# Fitting a minibinder to D-aminoacyl-tRNA deacylase

An exposed strand edge, a largely hydrophobic sheet face and a rim of loops with a short helix make up the surface that this 94-residue minibinder covers. The target is D-aminoacyl-tRNA deacylase from Gammaproteobacteria. All structures and binding effects here are computed, and confirming them would take experiments.

Target sequence: MIALIQRVTQAKVAVDSQTIGEIEQGLLVFLGVEKEDDQQKAQRLCEKVVGYRVFSDENGKMNLNVQQANGSLLVISQFTLAADTQKGLRPGFSRGAEPQKADELYRYFVEQCRATGVKTEMGQFAADMKVSLTNDGPVTFWLQI

Starting binder: SEAEAEEAEARDVTALVVVALANAALVGGTATIKIPAPGVRALAKVPSAKVDRKTRIVTVTNPSERDVERAERELRKLVGREPLRFLSVEFPAE

Co-folded model of the target and the binder:
Amino acid sequence: MIALIQRVTQAKVAVDSQTIGEIEQGLLVFLGVEKEDDQQKAQRLCEKVVGYRVFSDENGKMNLNVQQANGSLLVISQFTLAADTQKGLRPGFSRGAEPQKADELYRYFVEQCRATGVKTEMGQFAADMKVSLTNDGPVTFWLQI
Amino acid sequence: SEAEAEEAEARDVTALVVVALANAALVGGTATIKIPAPGVRALAKVPSAKVDRKTRIVTVTNPSERDVERAERELRKLVGREPLRFLSVEFPAE
């Protein structure tokens, strides 16, 4: 399971020109669900994302995770992350989970994030979404379980 | 080191830009990327890209798979040579 995370000052997702999820300071999380993923991997990835220390403390050091920084998560399902990235971006989404499994694990991942107490917004699986963000400095990471 | 962190970020930013373009290719639609001048020059080599050098906005509409591969190659050339980041991105998704 893959999370491409971006520290943001704001991010949103819209369907039919209506904002369905929006955050201010926090992490925008693009979630890729792979064929062999399960709830255990989703839970471990959630712990890794929420625990990732990319927010500045009072001394200016990146010692805080998103929860400690009182930030939010916006989680977007992104099947293109499950493409064969081991050999570069070649066409072939054969590593991606079937839509039903991808939707179930996406919802489970968001549920796990919310269970930590972090404000967690989500997109709409298989909808025509428009995703937008403003980056908060050069903080972008690829996380994988 | 700062240099190693900058290279890692440039690779990860490249991956995120490619995700945006891959979505526009697969779902259909337009990716809009505001990126520093080196990134604008790199993405200007993509056939489906329209660049505005004054605003540093790159608009890529219905890219082909080959266009996405071109964008990745051109952005990867900047890794370790120039700071690669984006300021904002918007793209279609499912």

In the starting model, the binder's fourth strand pairs with the target's backbone from Met129 to Asn135, while its first helix stretches from target Pro138 and Thr140 to Phe79 and Phe93. Each variant is built on and compared with the working design, meaning the best one so far. Mutations always refer to the binder.

## 1. Val19Met/Glu94Gln

Val19Met/Glu94Gln is predicted to improve binding and becomes the working design. On the first helix, Val19 only grazes target Gln78 and Leu81, whereas the longer methionine reaches Leu4 and Phe30. At the binder's tip, Gln94 replaces a negative charge near target Asp128 with a hydrogen bond to it. Either change could help, although binder Glu65 loses contact with target Pro91.

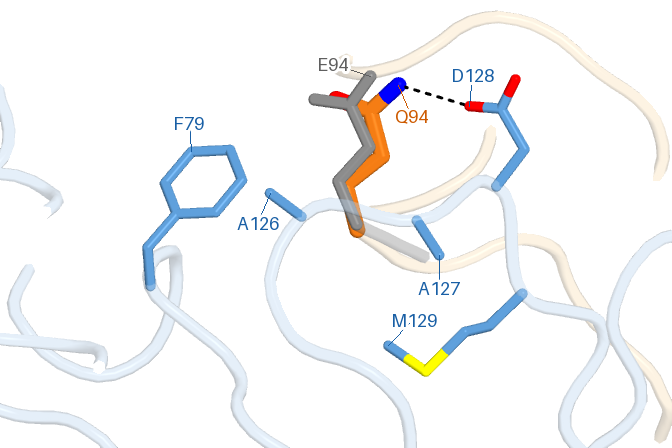
Glu94Gln near target Ala126 and Asp128, with the old side chain gray, the new one orange and target residues blue. Throughout, dashed lines are the polar contacts of just the one model drawn; some don't hold up in repeat predictions, and the text doesn't count them.

## 2. Leu16Glu/Asn23Asp

Leu16Glu/Asn23Asp brings a large predicted loss, and the binder cannot be placed reliably. In the working design, Leu16 rests against target Gln6 and Thr140, and binder Asn23 hydrogen-bonds to target Gln78. Putting carboxylates on this helix face probably costs too much, since charged groups resist being taken out of water.

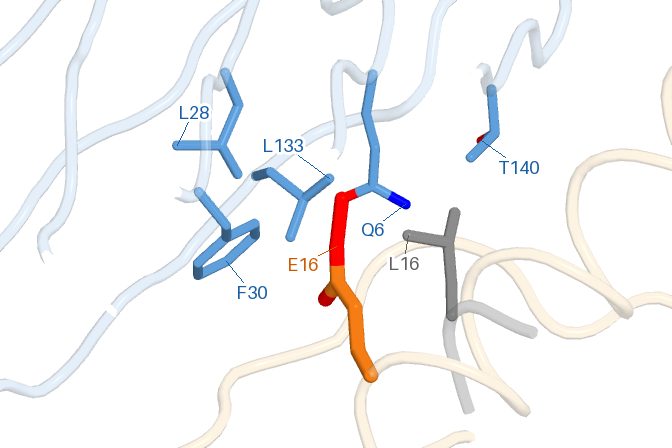
Leu16Glu with target Gln6, Phe30 and Thr140.

## 3. Leu87Asn/Pro92Met

With Leu87Asn/Pro92Met, the modelled interaction gets weaker. Along the binder's strand, Asn87 makes a backbone hydrogen bond with target Asn135, and Met92 lies against target Asp128, Met129 and Lys130. Polar contacts also appear elsewhere, while binder Ala93 stops packing against target Met129. These mostly added contacts do not explain the loss.

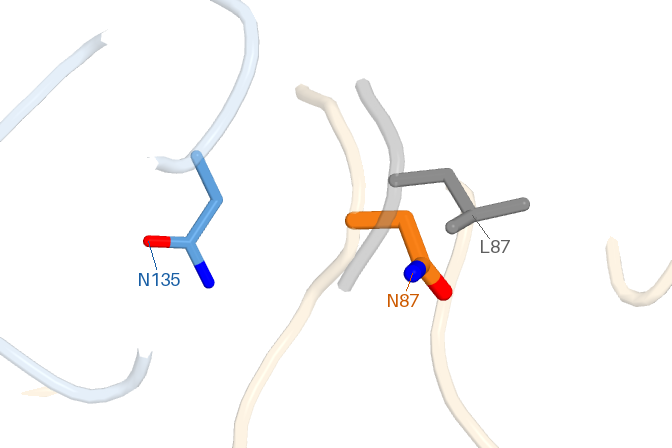
Leu87Asn beside target Asn135.

## 4. Phe91Ile/Pro92Trp

Phe91Ile/Pro92Trp underperforms badly in silico. Ile91 keeps the backbone pairing with target Val131 and still touches Phe30, but lacks the ring's packing against Val131. Binder Trp92 gains contact with target Asp128 and Lys130, while binder Glu90 leaves target Ser132. Extra bulk against charged residues may be a poor trade for hydrophobic packing.

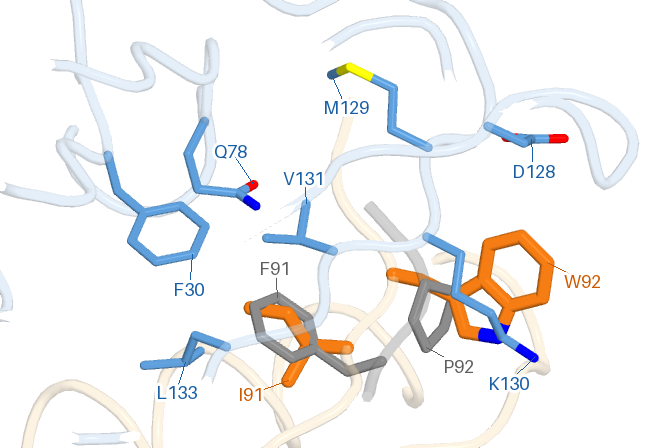
Phe91Ile/Pro92Trp with target Phe30, Asp128, Lys130 and Val131.

## 5. Ala22Tyr/Val68Leu

Ala22Tyr/Val68Leu is expected to be a much weaker binder. Ala22 on the first helix and Val68 on the third both start against target Pro91. Tyrosine extends its contact to target Thr80 and Phe93, while leucine leaves Pro91 and merely brushes Arg90. Enlarging both side chains may spoil the fit around this loop.

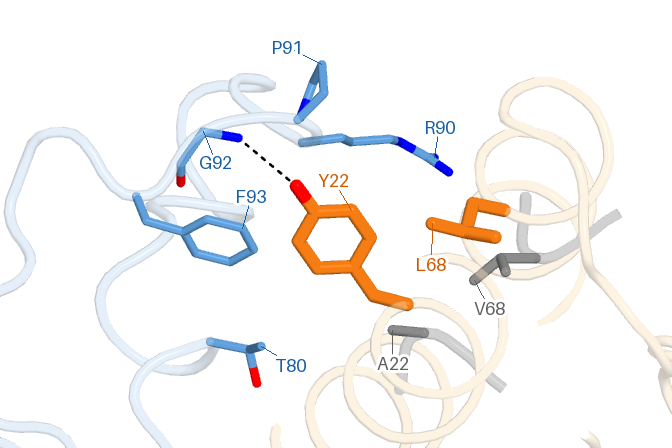
Ala22Tyr/Val68Leu around target Thr80, Arg90, Pro91 and Phe93.

## 6. Leu16Gln/Phe91Val

Leu16Gln/Phe91Val is predicted to impair binding severely. Gln16 still meets target Gln6 and Thr140, but brings a polar amide to a mostly nonpolar patch. Binder Val91 retains its backbone hydrogen bond yet no longer packs against target Phe30 or Val131. Both mutations plausibly thin out the hydrophobic centre of the interface.

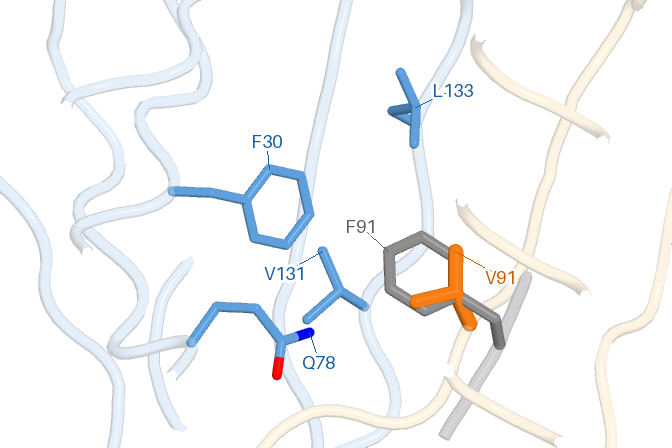
Phe91Val facing target Phe30 and Val131.

## 7. Ala22Arg/Val89Leu

Ala22Arg/Val89Leu gives a large predicted gain, and both mutations are carried forward. Arg22 only skims target Thr85 and Pro91. Binder Leu89 keeps valine's backbone pairing and packing with target Leu133, perhaps filling the space better. On the binder's first helix, Asp12 gains packing and a hydrogen bond with target Trp142, and Val13 meets target Thr140. The helix may be better seated, though neither mutation can be credited alone.

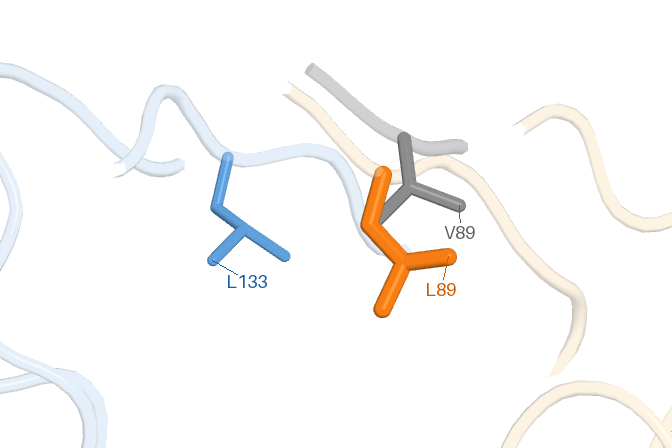
Val89Leu beside target Leu133.

## 8. Asp12Gly/Leu89Phe

The modelled interaction gets much weaker with Asp12Gly/Leu89Phe. Glycine gives up aspartate's packing along target Thr140, Phe141 and Trp142, as well as its hydrogen bond, and may loosen the helix. Binder Val13, Ala15 and Phe86 also lose contacts. On the strand, Phe89 still pairs with and packs against target Leu133, so the clearest damage is around position 12.

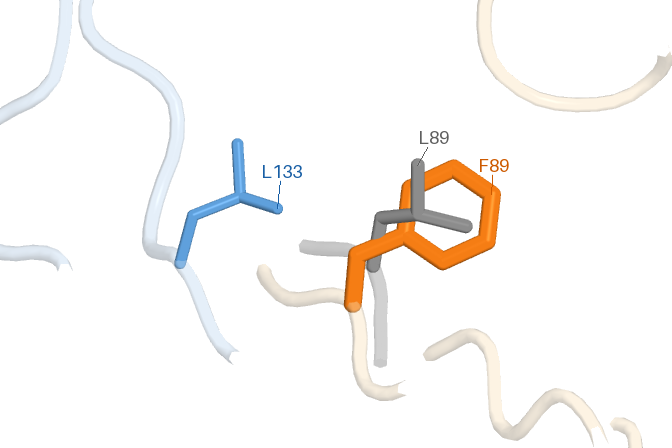
Leu89Phe next to target Leu133.

## 9. Arg22Leu/Ser88Met

Arg22Leu/Ser88Met produces a large predicted loss. Neither original side chain does much visibly: Arg22 lightly touches target Thr85 and Pro91, as Ser88 does target Leu133 and Thr134. The mutated binder sits differently, and neither replacement finds a consistent partner. The local contacts do not reveal why it moves.

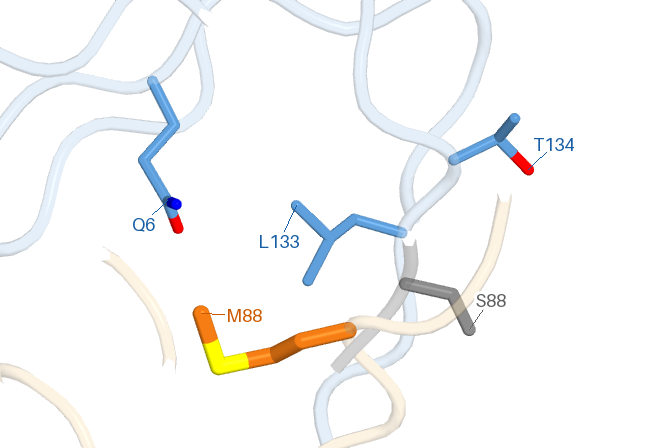
Ser88Met with target Gln6, Leu133 and Thr134.

## 10. Phe86Ile/Pro92Asp

Phe86Ile/Pro92Asp outperforms the working design in silico and replaces it. In the loop before the strand, Ile86 keeps a backbone hydrogen bond to target Asn135 but sheds the ring's packing against Gln6, Leu133 and Asn135. Binder Asp92 sits loosely by target Met129 and Lys130, and binder Gln94 gains contact with target Ala126. Attraction between aspartate and lysine could contribute, but packing is also lost elsewhere and the gain has no clear explanation.

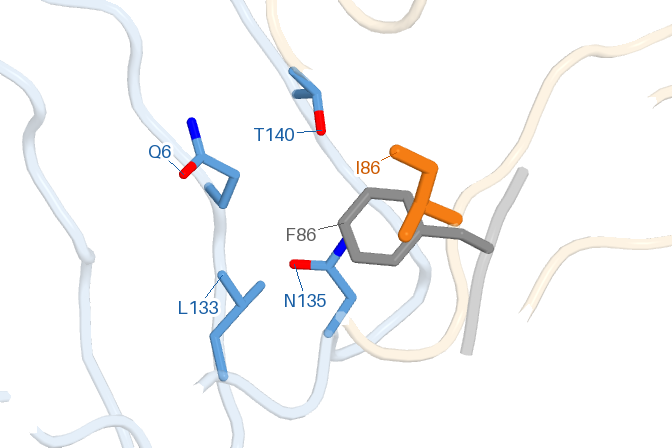
Phe86Ile among target Gln6, Leu133 and Asn135.

## 11. Glu9Leu/Ala93Arg

Glu9Leu/Ala93Arg is predicted to impair binding sharply, leaving no trustworthy model of the complex. Leucine cannot reproduce the hydrogen bond from binder Glu9 to the backbone of target Thr140. Arginine may also be awkward at the strand's end, where the small Ala93 pairs with target Met129.

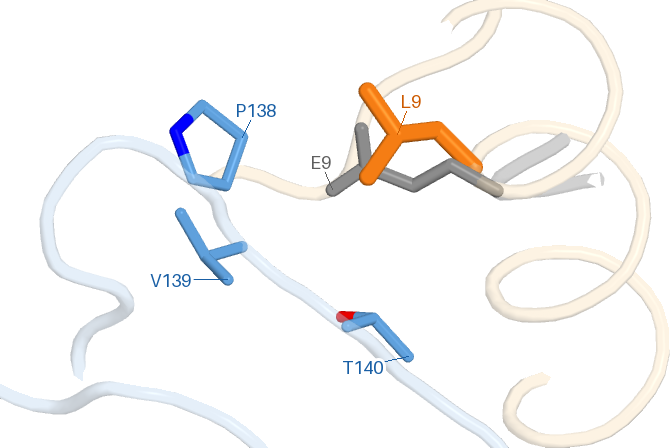
Glu9Leu near target Pro138, Val139 and Thr140, with the variant overlaid on the working design's pose.

## 12. Met19Ile/Leu26Asn

Met19Ile/Leu26Asn is expected to bind far more weakly. Met19 spans target Phe30, Gln78 and Leu81, whereas the shorter, branched isoleucine reaches only Leu81. Binder Leu26 nestles against target Phe79 and Phe93, but asparagine leaves these rings and just grazes Thr80. Lost hydrophobic packing is a likely cause, and hydrogen bonds from binder Glu9 and Asn23 to target Thr140 and Thr80 disappear too.

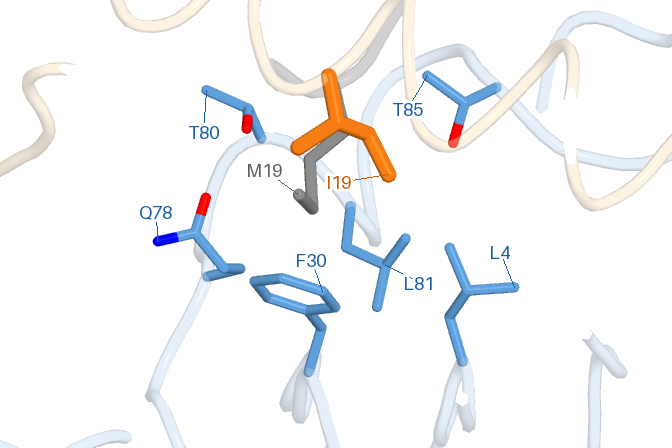
Met19Ile with target Phe30, Gln78 and Leu81.

## 13. Ser88Lys/Phe91Tyr

For Ser88Lys/Phe91Tyr the predicted loss is large, and the binder's placement becomes uncertain. Phe91 packs against target Phe30 and Val131, where tyrosine's hydroxyl may lack room or a polar partner. Binder Ser88 makes little contact, but a cost from the long, charged lysine cannot be excluded.

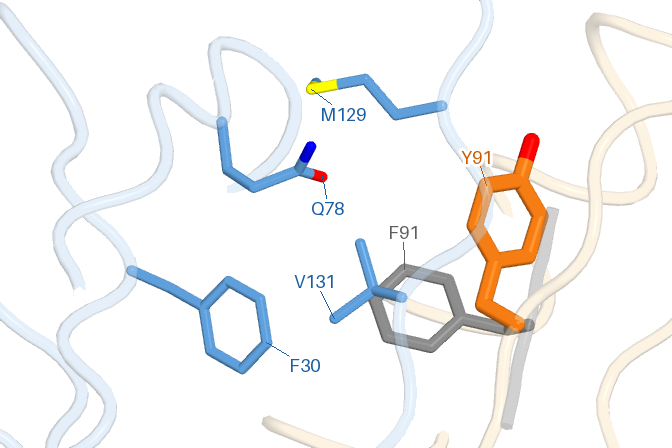
Phe91Tyr by target Phe30 and Val131, with the variant superimposed on the working design's pose.

## 14. Leu89Val/Phe91Pro

Leu89Val/Phe91Pro greatly underperforms in silico, with no dependable bound arrangement. Proline removes both the ring that meets target Phe30 and the backbone NH available for pairing with Val131. Earlier designs dock with valine against target Leu133, so proline is the likelier cause.

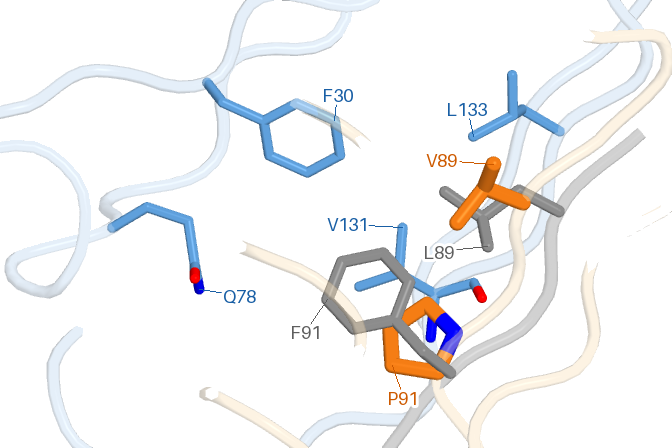
Leu89Val/Phe91Pro with target Phe30, Val131 and Leu133, with the variant placed in the working design's pose.

## 15. Ile86Leu/Leu87Lys

Ile86Leu/Leu87Lys leaves predicted binding about the same, so the working design stays. Both positions hydrogen-bond to target Asn135 through their backbones, before and after. That probably explains why even a switch from leucine to lysine makes so little difference here.

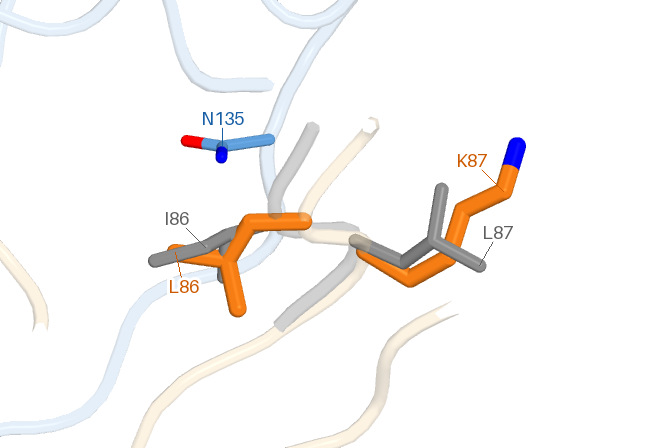
Ile86Leu/Leu87Lys beside target Asn135.

## 16. Asn23Ser/Asp92Trp

Asn23Ser/Asp92Trp weakens the modelled interaction. The shorter serine keeps the hydrogen bond to target Gln78 but loses the one to Thr80. Tryptophan covers target Asp128, Met129 and Lys130, and binder Glu90 forms a salt bridge with that lysine. As in variants 3 and 4, more contact at position 92 accompanies a loss, though always alongside another mutation.

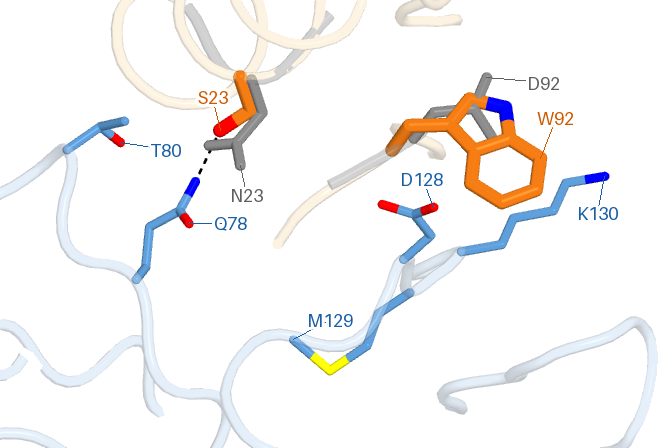
Asn23Ser/Asp92Trp with target Gln78, Thr80, Asp128, Met129 and Lys130.

## 17. Asp12Ile/Gln94Thr

Asp12Ile/Gln94Thr roughly matches the working design in silico and is not adopted. Ile12 preserves packing along target Thr140, Phe141 and Trp142 without the hydrogen bond, suggesting that filling this space matters most. Binder Thr94 keeps a backbone hydrogen bond to target Gln78 and exchanges contacts with Ala126 and Asp128 for packing against Phe79. Opposing effects could also be cancelling.

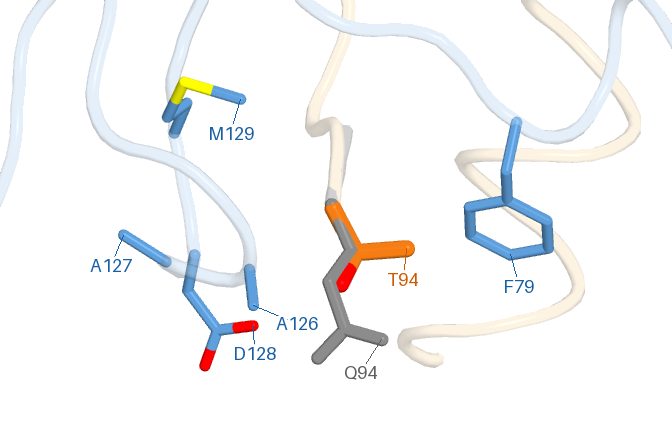
Gln94Thr near target Phe79, Ala126 and Asp128.

## 18. Arg85Ala/Ile86Met

Arg85Ala/Ile86Met is expected to be a weaker binder. In this binder loop, position 85 still touches target Pro138 and position 86 keeps its backbone hydrogen bond to target Asn135. The contacts leave the loss unexplained.

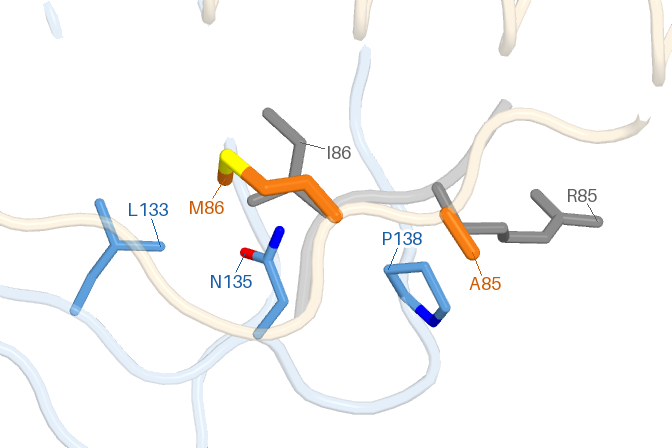
Arg85Ala/Ile86Met with target Leu133, Asn135 and Pro138.

## 19. Glu9Asn/Leu16Ile

A large predicted loss follows Glu9Asn/Leu16Ile. Asn9 maintains a hydrogen bond to the backbone of target Thr140 and also reaches that of Pro138. Binder Ile16 stays against target Leu4 and Phe30 but loses Gln6. Branching closer to the helix backbone may fit poorly, although the contact changes look modest for such an effect.

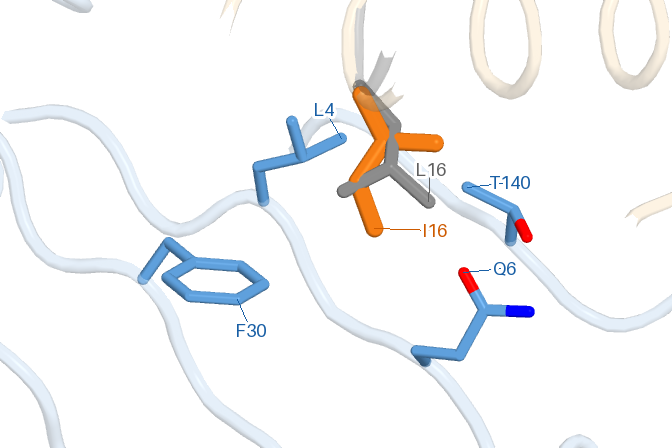
Leu16Ile among target Leu4, Gln6 and Phe30.

## The final design

The best design is variant 10, which is predicted to bind far better than the start. It carries Val19Met/Ala22Arg/Phe86Ile/Val89Leu/Pro92Asp/Glu94Gln.

Final sequence: SEAEAEEAEARDVTALVVMALRNAALVGGTATIKIPAPGVRALAKVPSAKVDRKTRIVTVTNPSERDVERAERELRKLVGREPLRILSLEFDAQ

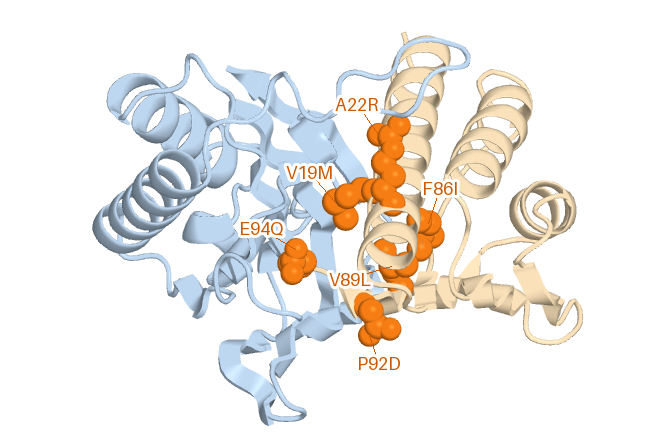
The final complex, with the target pale blue, the binder pale orange and side chains that differ from the start as orange spheres.

## What this target wants from a binder

The predictions favor a strand paired with target Met129 to Asn135 and backed by well-fitted hydrophobic side chains: binder Leu89 against target Leu133, and binder Phe91 against target Phe30 and Val131. Every variant replacing Phe91 shows a large predicted loss.

On the binder's first helix, they favor Leu16 and Met19 around target Phe30, Leu26 against target Phe79 and Phe93, and a neutral amide at 23 to hydrogen-bond with target Gln78 and Thr80. Position 12 appears to need a side chain that lies along target Thr140 to Trp142. Binder Glu9, Arg22 and Ser88 are worth keeping, though their roles are less clear. Positions 86 and 87 accept some substitutions, and a neutral polar residue suits 94, near target Asp128.

Because the mutations come in pairs, these preferences remain inferences. The predictions argue against polar residues on the hydrophobic contacts, glycine at 12, proline at 91, and bulky side chains at 92, even when they add contact.